# Shaping a minibinder against the polyisoprenoid-binding protein YceI

The target, YceI from Bacteroidota: MKLSLLPFIFLLSFGCYAQQITINEELTKIYFTFIDQDVEGELSGFKFTGAIDLNTIATAIFSGSVTTESLDTHNWLRSRHLRSKKYFAAKEHPRLYFKSKTITKTTAGFRVSGELTIKGITQNCIWNFTIQENNLSGTTSINTHDYNIKVYDEKARNEVSIKMILPYTK

The starting 68-residue minibinder: MTAKEALEIIEAVENEDPKTRAKVALELYKEVTGQSEIDSDFLDEIDNDEEIIDFLDEIIESLEKLAQ

In silico complex, binder last:
């Protein structure tokens, strides 16, 4: 009786956990564009702290962060200006954080609804991901005015599109 | 104005304190590069001379590249 129960429990345990992917933090790319000004840049220092099983995506946890100091618009002065206390405040807020709340399967991949924290301010943020052979490609849009980062006084001019490419292995 | 003209003016203030030199250099750099929308208030956030001098050196290096 003990032996027959142990094999059954063992098989169930393995069947539930076999499908997680591993995100390659070092090869992850995060690009952004300040849309109105067509100013492009990137962020790095990515750390992934979640768990993703592509076969049960609704149970996944997408949690991660990037270093604020890594903000790079390919113009050294503009980047230094954006990292200052008035804007992204890299010294006071050394990392940007995201934590998922709800993940929903879609036809092309999945949608991640969660909380993005910039400059110590937390806002709802929705990512749309597609699944490709060896990477997850996500897009979102934010407005930096909502994080008290007012590059321009007019709110509409502070819209930023973000693209994330997460290489993975099964 | 040209990057060469900006460098000459920065040289002319070499005896000023580091933050004054950095503010002058920044305004000249903005004029040369057309980045007038970048305010200089962030320099007031820098609280040590080593960081100000590093910033000033970065401006000078950038202007030297533009002058070539």
């Amino acid at each position: 009786m003990k032996l027959s129960l142990l094999p059954f429990i063992f098989l169930l345990s393995f069947g539930c956990y076999a499908q997680q992917i591993t995100i390659n933090e070092e090869l992850t790319k995060i690009y952004f564009t300040f849309i109105d000004q067509d100013v492009e840049g990137e962020l790095s220092g990515f750390k992934f702290t979640g768990a993703i099983d592509l076969n049960t995506i609704a149970t996944a946890i997408f949690s991660g962060s990037v270093t604020t100091e890594s903000l790079d618009t390919h113009n050294w002065l503009r980047s230094r200006h954006l990292r200052s206390k008035k804007y992204f405040a890299a010294k006071e807020h050394p990392r940007l954080y995201f934590k998922s709340k709800t993940i929903t399967k879609t036809t092309a991949g999945f949608r991640v609804s969660g909380e993005l924290t910039i400059k110590g301010i937390t806002q709802n943020c929705i990512w749309n991901f597609t699944i490709q052979e060896n990477n997850l490609s996500g897009t979102t849009s934010i407005n930096t005015h909502d994080y008290n980062i007012k590059v321009y006084d007019e709110k509409a001019r502070n819209e930023v599109s973000i693209k994330m490419i997460l290489p993975y292995t099964k | 104005m040209t990057a060469k003209e900006a460098l000459e003016i920065i040289e002319a203030v070499e005896n000023e304190d580091p933050k004054t030199r950095a503010k002058v250099a920044l305004e000249l750099y903005k004029e040369v590069t057309g980045q007038s929308e970048i305010d200089s208030d962030f320099l007031d956030e820098i609280d040590n001379d080593e960081e100000i001098i590093d910033f000033l050196d970065e401006i000078i290096e950038s202007l030297e590249k533009l002058a070539q």

The target site has a helical part, made of Trp76, Leu77, Arg78, Arg80 and His81, with loops contributing Asn75, Ser84, Lys85, Lys86, Tyr87, Lys91 and Tyr152. Every structure here, like every gain, loss or tie, is a computational estimate rather than a measurement. All replacements are in the binder, and each variant is built on and compared with the working design, the best one so far.

## Around target Trp76 and Leu77

Tyr29→Phe, in helix 2 — predicted call: better. The starting binder cannot be placed on the target with confidence, whereas this variant settles with Phe29 against target Trp76 and Leu77. Removing the hydroxyl probably lets the ring sit among hydrophobic side chains without burying a polar group. Phe29 is carried forward.

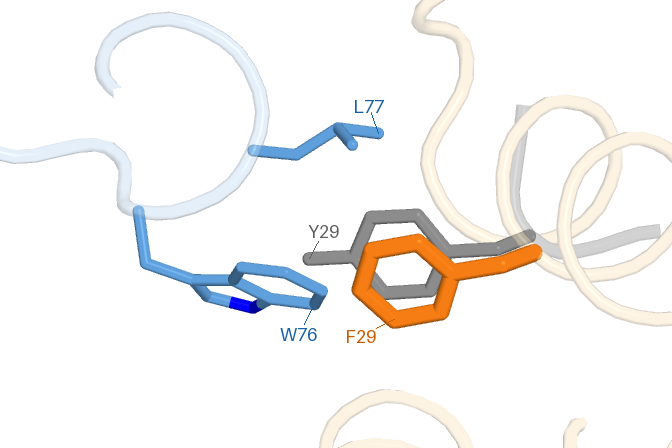
Tyr29→Phe beside target Trp76 and Leu77, with the old side chain gray, the new one orange and target residues blue. Throughout, dashed lines are the polar contacts of just the one model drawn; some don't hold up in repeat predictions, and the text doesn't count them.

Introduce Gln35→Lys/Glu58→Tyr and what you get is a decline in predicted binding. Beforehand, the binder's loop residue Gln35 hydrogen-bonds to target Asn75, while Glu58 in helix 4 lies against target Trp76 and forms a salt bridge with Arg80. Afterward there is no reliable placement. Either replacement could be responsible, and neither is kept.

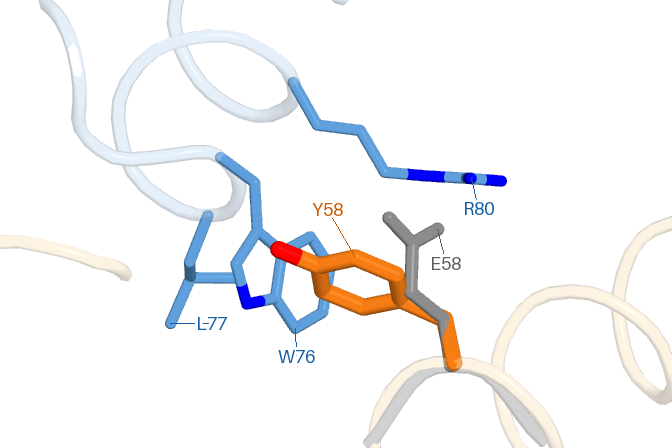
Glu58→Tyr, laid onto the earlier design's pose, with target Trp76, Leu77 and Arg80.

Basically, Asp41→Lys/Phe55→Arg pushes predicted binding sharply downward. Asp41 in helix 3 only grazes target Lys86, but Phe55 in helix 4 rests on target Trp76, Leu77 and Arg80. The variant, which no longer docks convincingly, gives up an aromatic ring and brings positive charges toward a basic surface. Both could hurt, though their shares cannot be separated here. The pair is dropped.

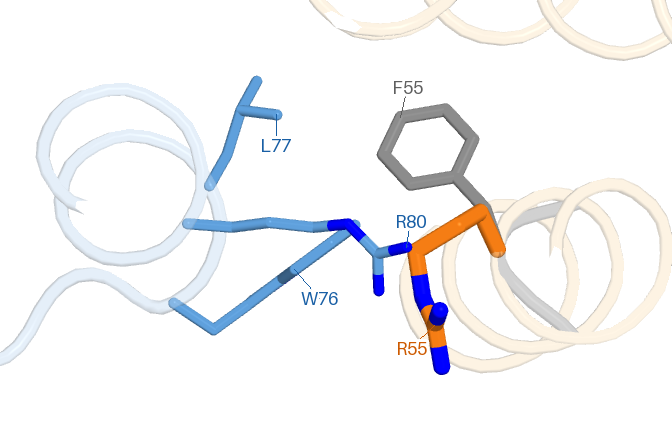
Phe55→Arg, laid onto the earlier design's pose, with target Trp76, Leu77 and Arg80.

It seems that the Glu58→Arg variant binds more strongly than the working design, as modelled. Arginine still lies against target Trp76, although the salt bridge to Arg80 goes, as does the hydrogen bond from binder Asp39 to target His81. A long side chain ending in a flat, positive group can pair well with an indole ring, which may outweigh those losses. Arg58 stays.

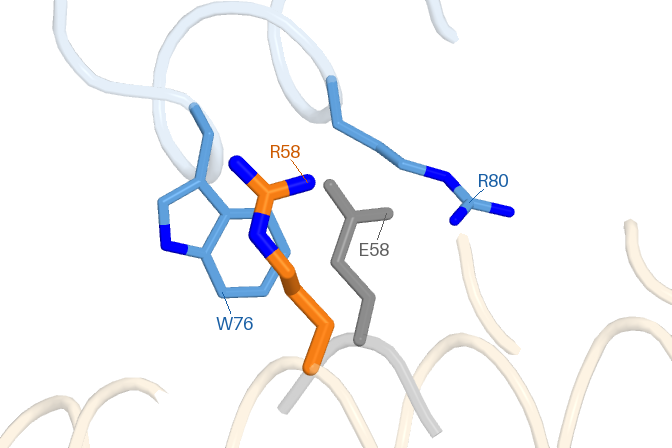
Glu58→Arg with target Trp76 and Arg80.

## Helix 1, away from the contact face

Val13→Thr — computed call: no real difference. Neither side chain keeps up any contact with the target, and the two are similar in size and branching. Binder Asp39 regains its hydrogen bond to target His81 without evident benefit, so the working design retains valine.

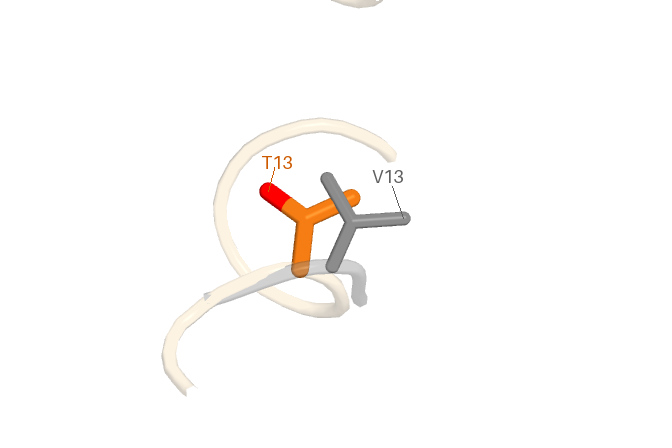
Val13→Thr, with no target residue close enough to draw.

Introduce Glu11→Lys and what you get is an improvement in predicted binding. Neither glutamate nor lysine engages the target steadily, so the contacts do not explain it. Reversing the charge might alter the binder's internal electrostatics, but that is conjecture. Lys11 joins the working design.

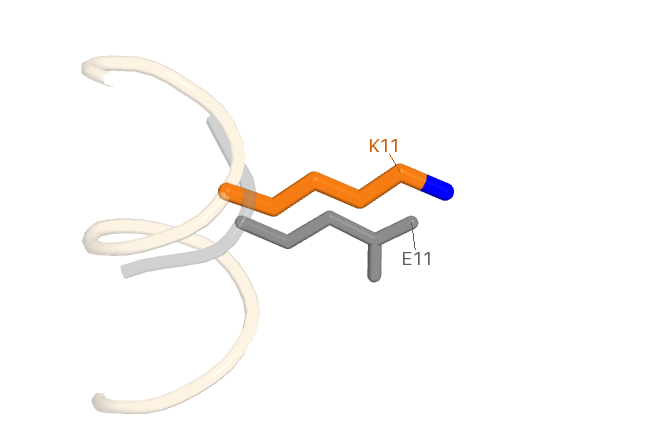
Glu11→Lys, with no target residue near enough to show.

## Helix 4 against target Trp76

The reversion Arg58→Glu pushes modelled binding downward. Both side chains lean on target Trp76. Elsewhere, binder Phe29 picks up packing with that tryptophan, Ser62 a hydrogen bond to it, and Asp39 one to target His81, while binder Glu45 loses touch with target Ser84. The added contacts do not rescue the variant, consistent with arginine being the better partner for the indole. Arg58 remains.

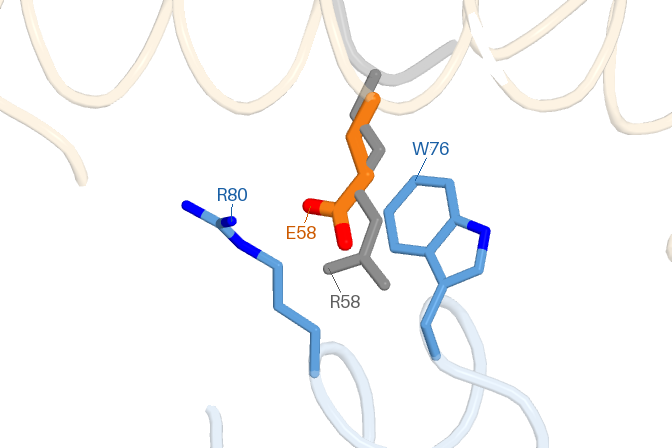
Arg58→Glu with target Trp76 and Arg80.

It seems from the prediction that the Phe55→Lys variant binds far less strongly than the working design. Phenylalanine covers target Trp76 and Leu77; with lysine, the binder has no dependable position. This time the replacement stands alone, and it agrees with the earlier variant containing Arg55: a flexible, charged chain is probably a poor substitute for a ring on this hydrophobic patch. Phe55 is retained.

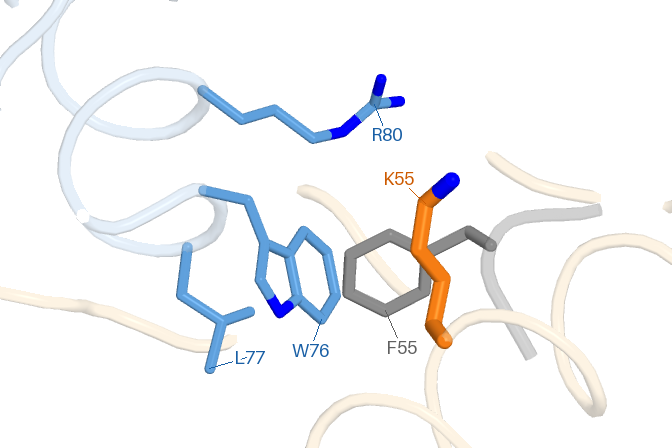
Phe55→Lys with target Trp76, Leu77 and Arg80.

Ile59→Val — predicted call: better. Valine keeps isoleucine's contact with target Trp76 while being a carbon smaller. Binder Phe29 gains packing against the same tryptophan, and binder Phe42 gives up its contact with target Ser84. The trimmed side chain may let the indole settle more comfortably between helices 2 and 4. Val59 is carried forward.

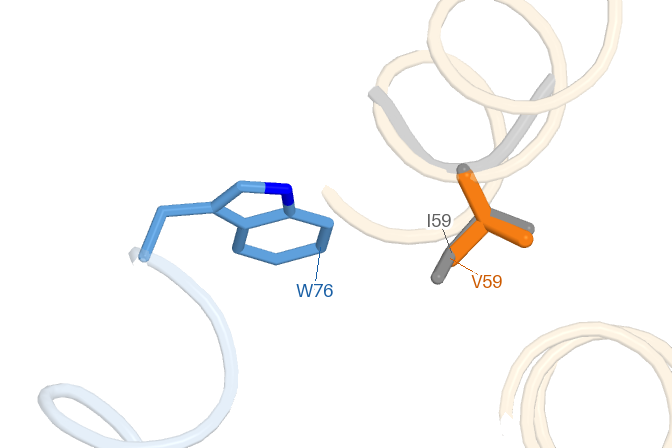
Ile59→Val with target Trp76.

## An outlying loop and the face of helix 3

Introduce Asn15→Gly and what you get is essentially no shift in computed binding. This loop position has no lasting contact with the target before or after. Glycine allows more backbone freedom, apparently to little effect here, and Asn15 stays.

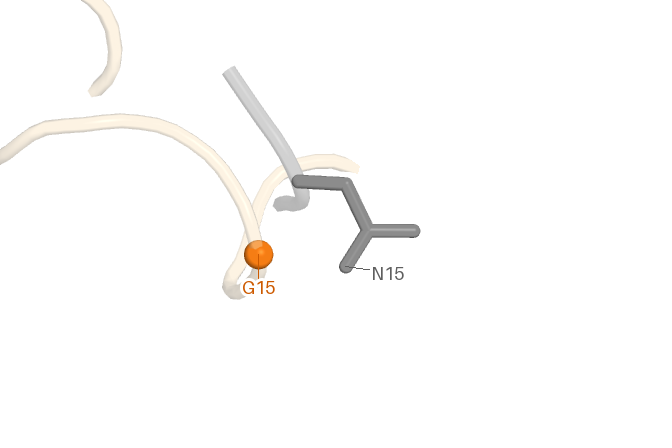
Asn15→Gly, with no target residue close enough to draw.

Basically, Phe42→Thr sends predicted binding steeply downward. From helix 3, Phe42 spans target Leu77, Arg80 and His81, and without it the binder's placement becomes uncertain. Threonine is short and partly polar, so it presumably cannot cover the stretch of target helix that the ring does. The working design keeps Phe42.

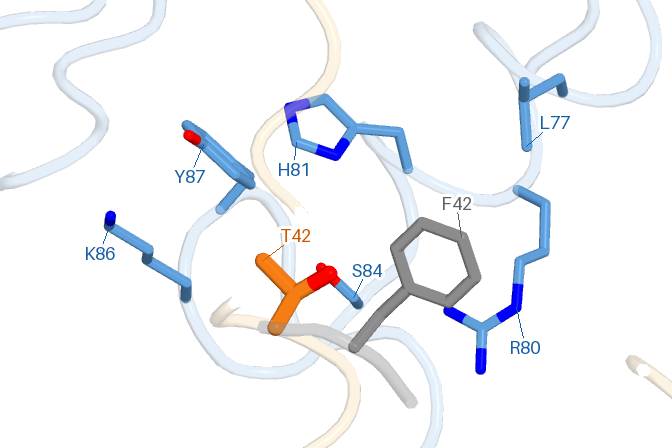
Phe42→Thr with target Leu77, Arg80, His81, Ser84, Lys86 and Tyr87.

## On and off the face that meets target Trp76

It seems that Val13→Thr, now alongside Lys11 and Val59, gives a variant predicted to bind about as strongly as the working design. Position 13 again makes no steady contact with the target as either residue. The added hydroxyl appears tolerated in both settings, but it is not adopted.

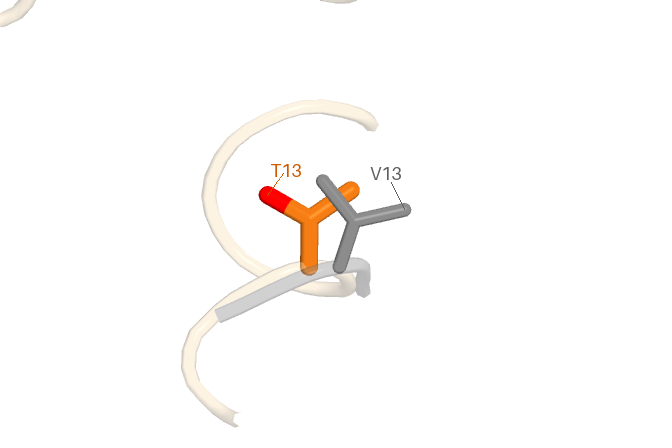
Val13→Thr, with no target residue near enough to show.

Arg58→Glu, now next to Val59 — modelled call: far worse. Either residue touches target Trp76, and the variant even adds packing between binder Phe55 and target Arg80, so contacts alone do not account for the size of the drop. Still, every comparison of these two residues favors arginine, perhaps because the electron-rich indole prefers a cation to a carboxylate. Arg58 is kept.

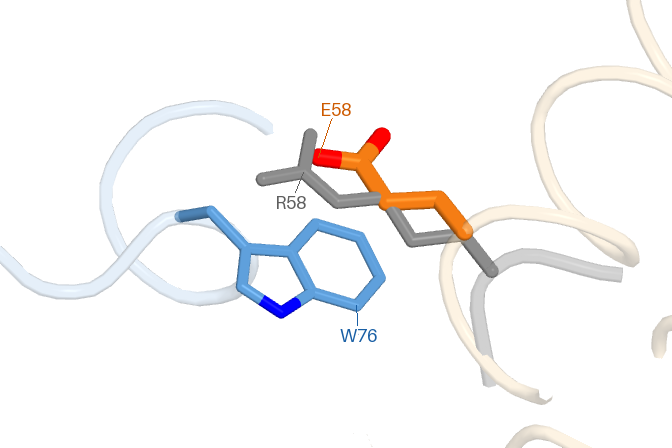
Arg58→Glu with target Trp76.

Introduce Leu28→Ala/Ile52→Tyr and what you get is an improvement in expected binding. Neither position 28 in helix 2 nor position 52 in helix 4 holds a contact with the target, before or after, but binder Asp41 now packs against target Lys86. Shrinking one side chain and enlarging another may adjust how the binder's helices sit together. Neither replacement can be credited alone, and both enter the working design.

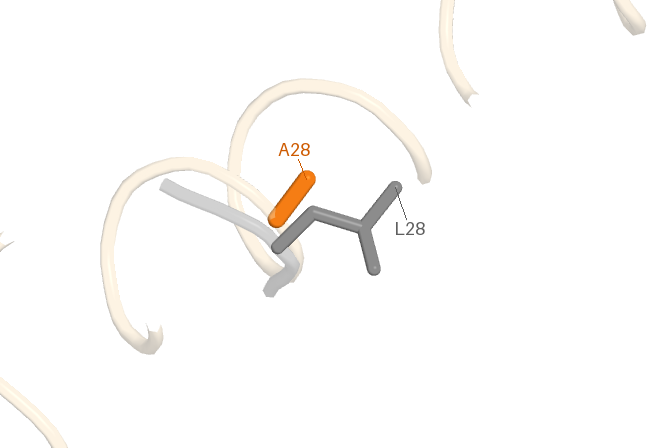
Leu28→Ala, with no target residue close enough to draw.

## Helix 3 and the target loop at Lys85

Glu45→Trp pushes predicted binding a long way downward. The binder's glutamate lies along target Ser84 and Lys85 and hydrogen-bonds to the Lys85 backbone. With tryptophan, no convincing complex emerges. The indole cannot accept a hydrogen bond as a carboxylate does, and it may be too bulky for this polar loop. The variant is set aside.

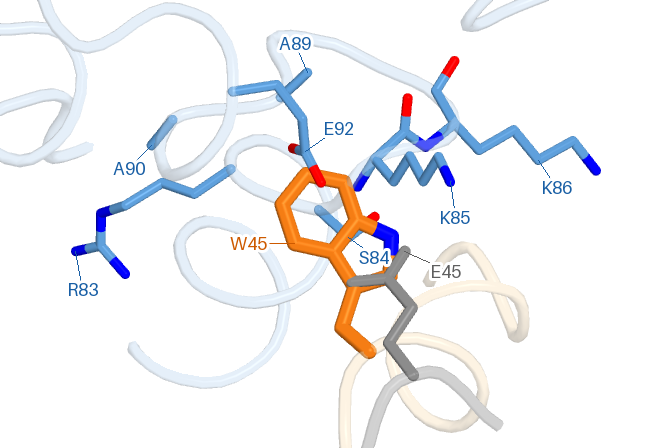
Glu45→Trp, laid onto the earlier design's pose, with target Arg83, Ser84, Lys85, Lys86, Ala89, Ala90 and Glu92.

It seems that the Glu45→Gln variant binds less strongly than the working design, as computed. Glutamine has nearly the same shape and preserves the packing against target Ser84 and Lys85, yet the backbone hydrogen bond disappears. That points to the carboxylate itself, a stronger acceptor whose charge should also suit the nearby target lysines. Glu45 stays.

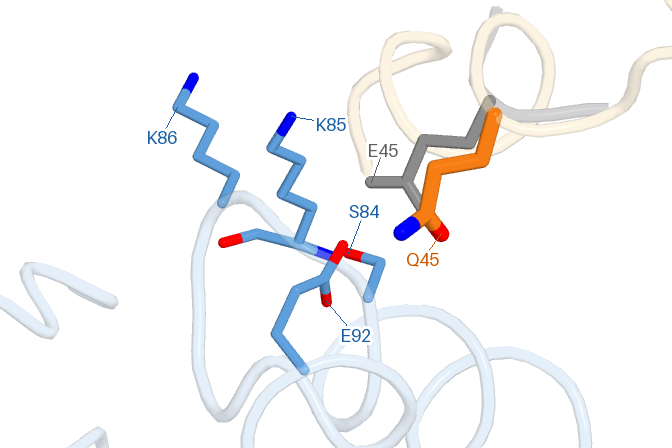
Glu45→Gln with target Ser84, Lys85, Lys86 and Glu92.

Glu45→Asn — predicted call: worse. The shorter amide still touches target Lys85 but loses both the Ser84 contact and the backbone hydrogen bond. Binder Phe42 gains contact with target Ser84 and binder Phe55 with target Arg80, while binder Asp39 loses its hydrogen bond to target His81. Asparagine probably lacks both the reach and the charge for this spot, and glutamate is retained.

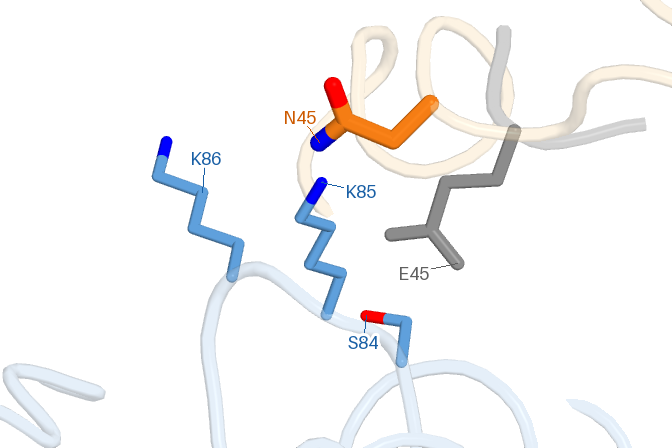
Glu45→Asn with target Ser84, Lys85 and Lys86.

## The interface as a whole

The best design overall carries Glu11→Lys/Leu28→Ala/Tyr29→Phe/Ile52→Tyr/Glu58→Arg/Ile59→Val. It is predicted to bind far better than the starting design, and its interface is modelled with confidence.

Its sequence: MTAKEALEIIKAVENEDPKTRAKVALEAFKEVTGQSEIDSDFLDEIDNDEEYIDFLDRVIESLEKLAQ

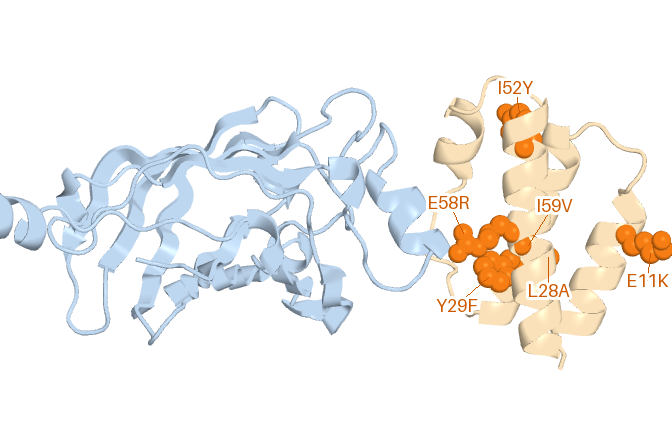
The whole final complex, with the target pale blue, the binder pale orange and side chains that differ from the start as orange spheres.

The predictions favor a binder that covers the target's helical patch with hydrophobic side chains. Binder Phe29 and Phe55 meet target Trp76 and Leu77, while binder Phe42 spans target Leu77, Arg80 and His81. Around the tryptophan, the preferences are phenylalanine over tyrosine at 29, arginine over glutamate at 58, and valine over isoleucine at 59. Binder Leu26 and Ile38 add packing on target Leu77, and binder Ser62 hydrogen-bonds to target Trp76, though no variant tests these positions.

At the target's loops, the predictions favor polar and especially acidic partners. Binder Glu45, bonded to the backbone of target Lys85, outperforms every alternative tried. Binder Asp39 and Asp41 form salt bridges with target Lys86, Asp39 also hydrogen-bonds to target His81 and Tyr87, and binder Gln35 does so to target Asn75, although their individual worth is not isolated. Lys11 and the Ala28/Tyr52 pair are favored too, without steady contacts of their own.

On these predictions, the things to avoid in the binder are a positive chain in place of Phe55, a small polar residue in place of Phe42, a return to glutamate at 58, and a bulky ring or neutral amide at 45.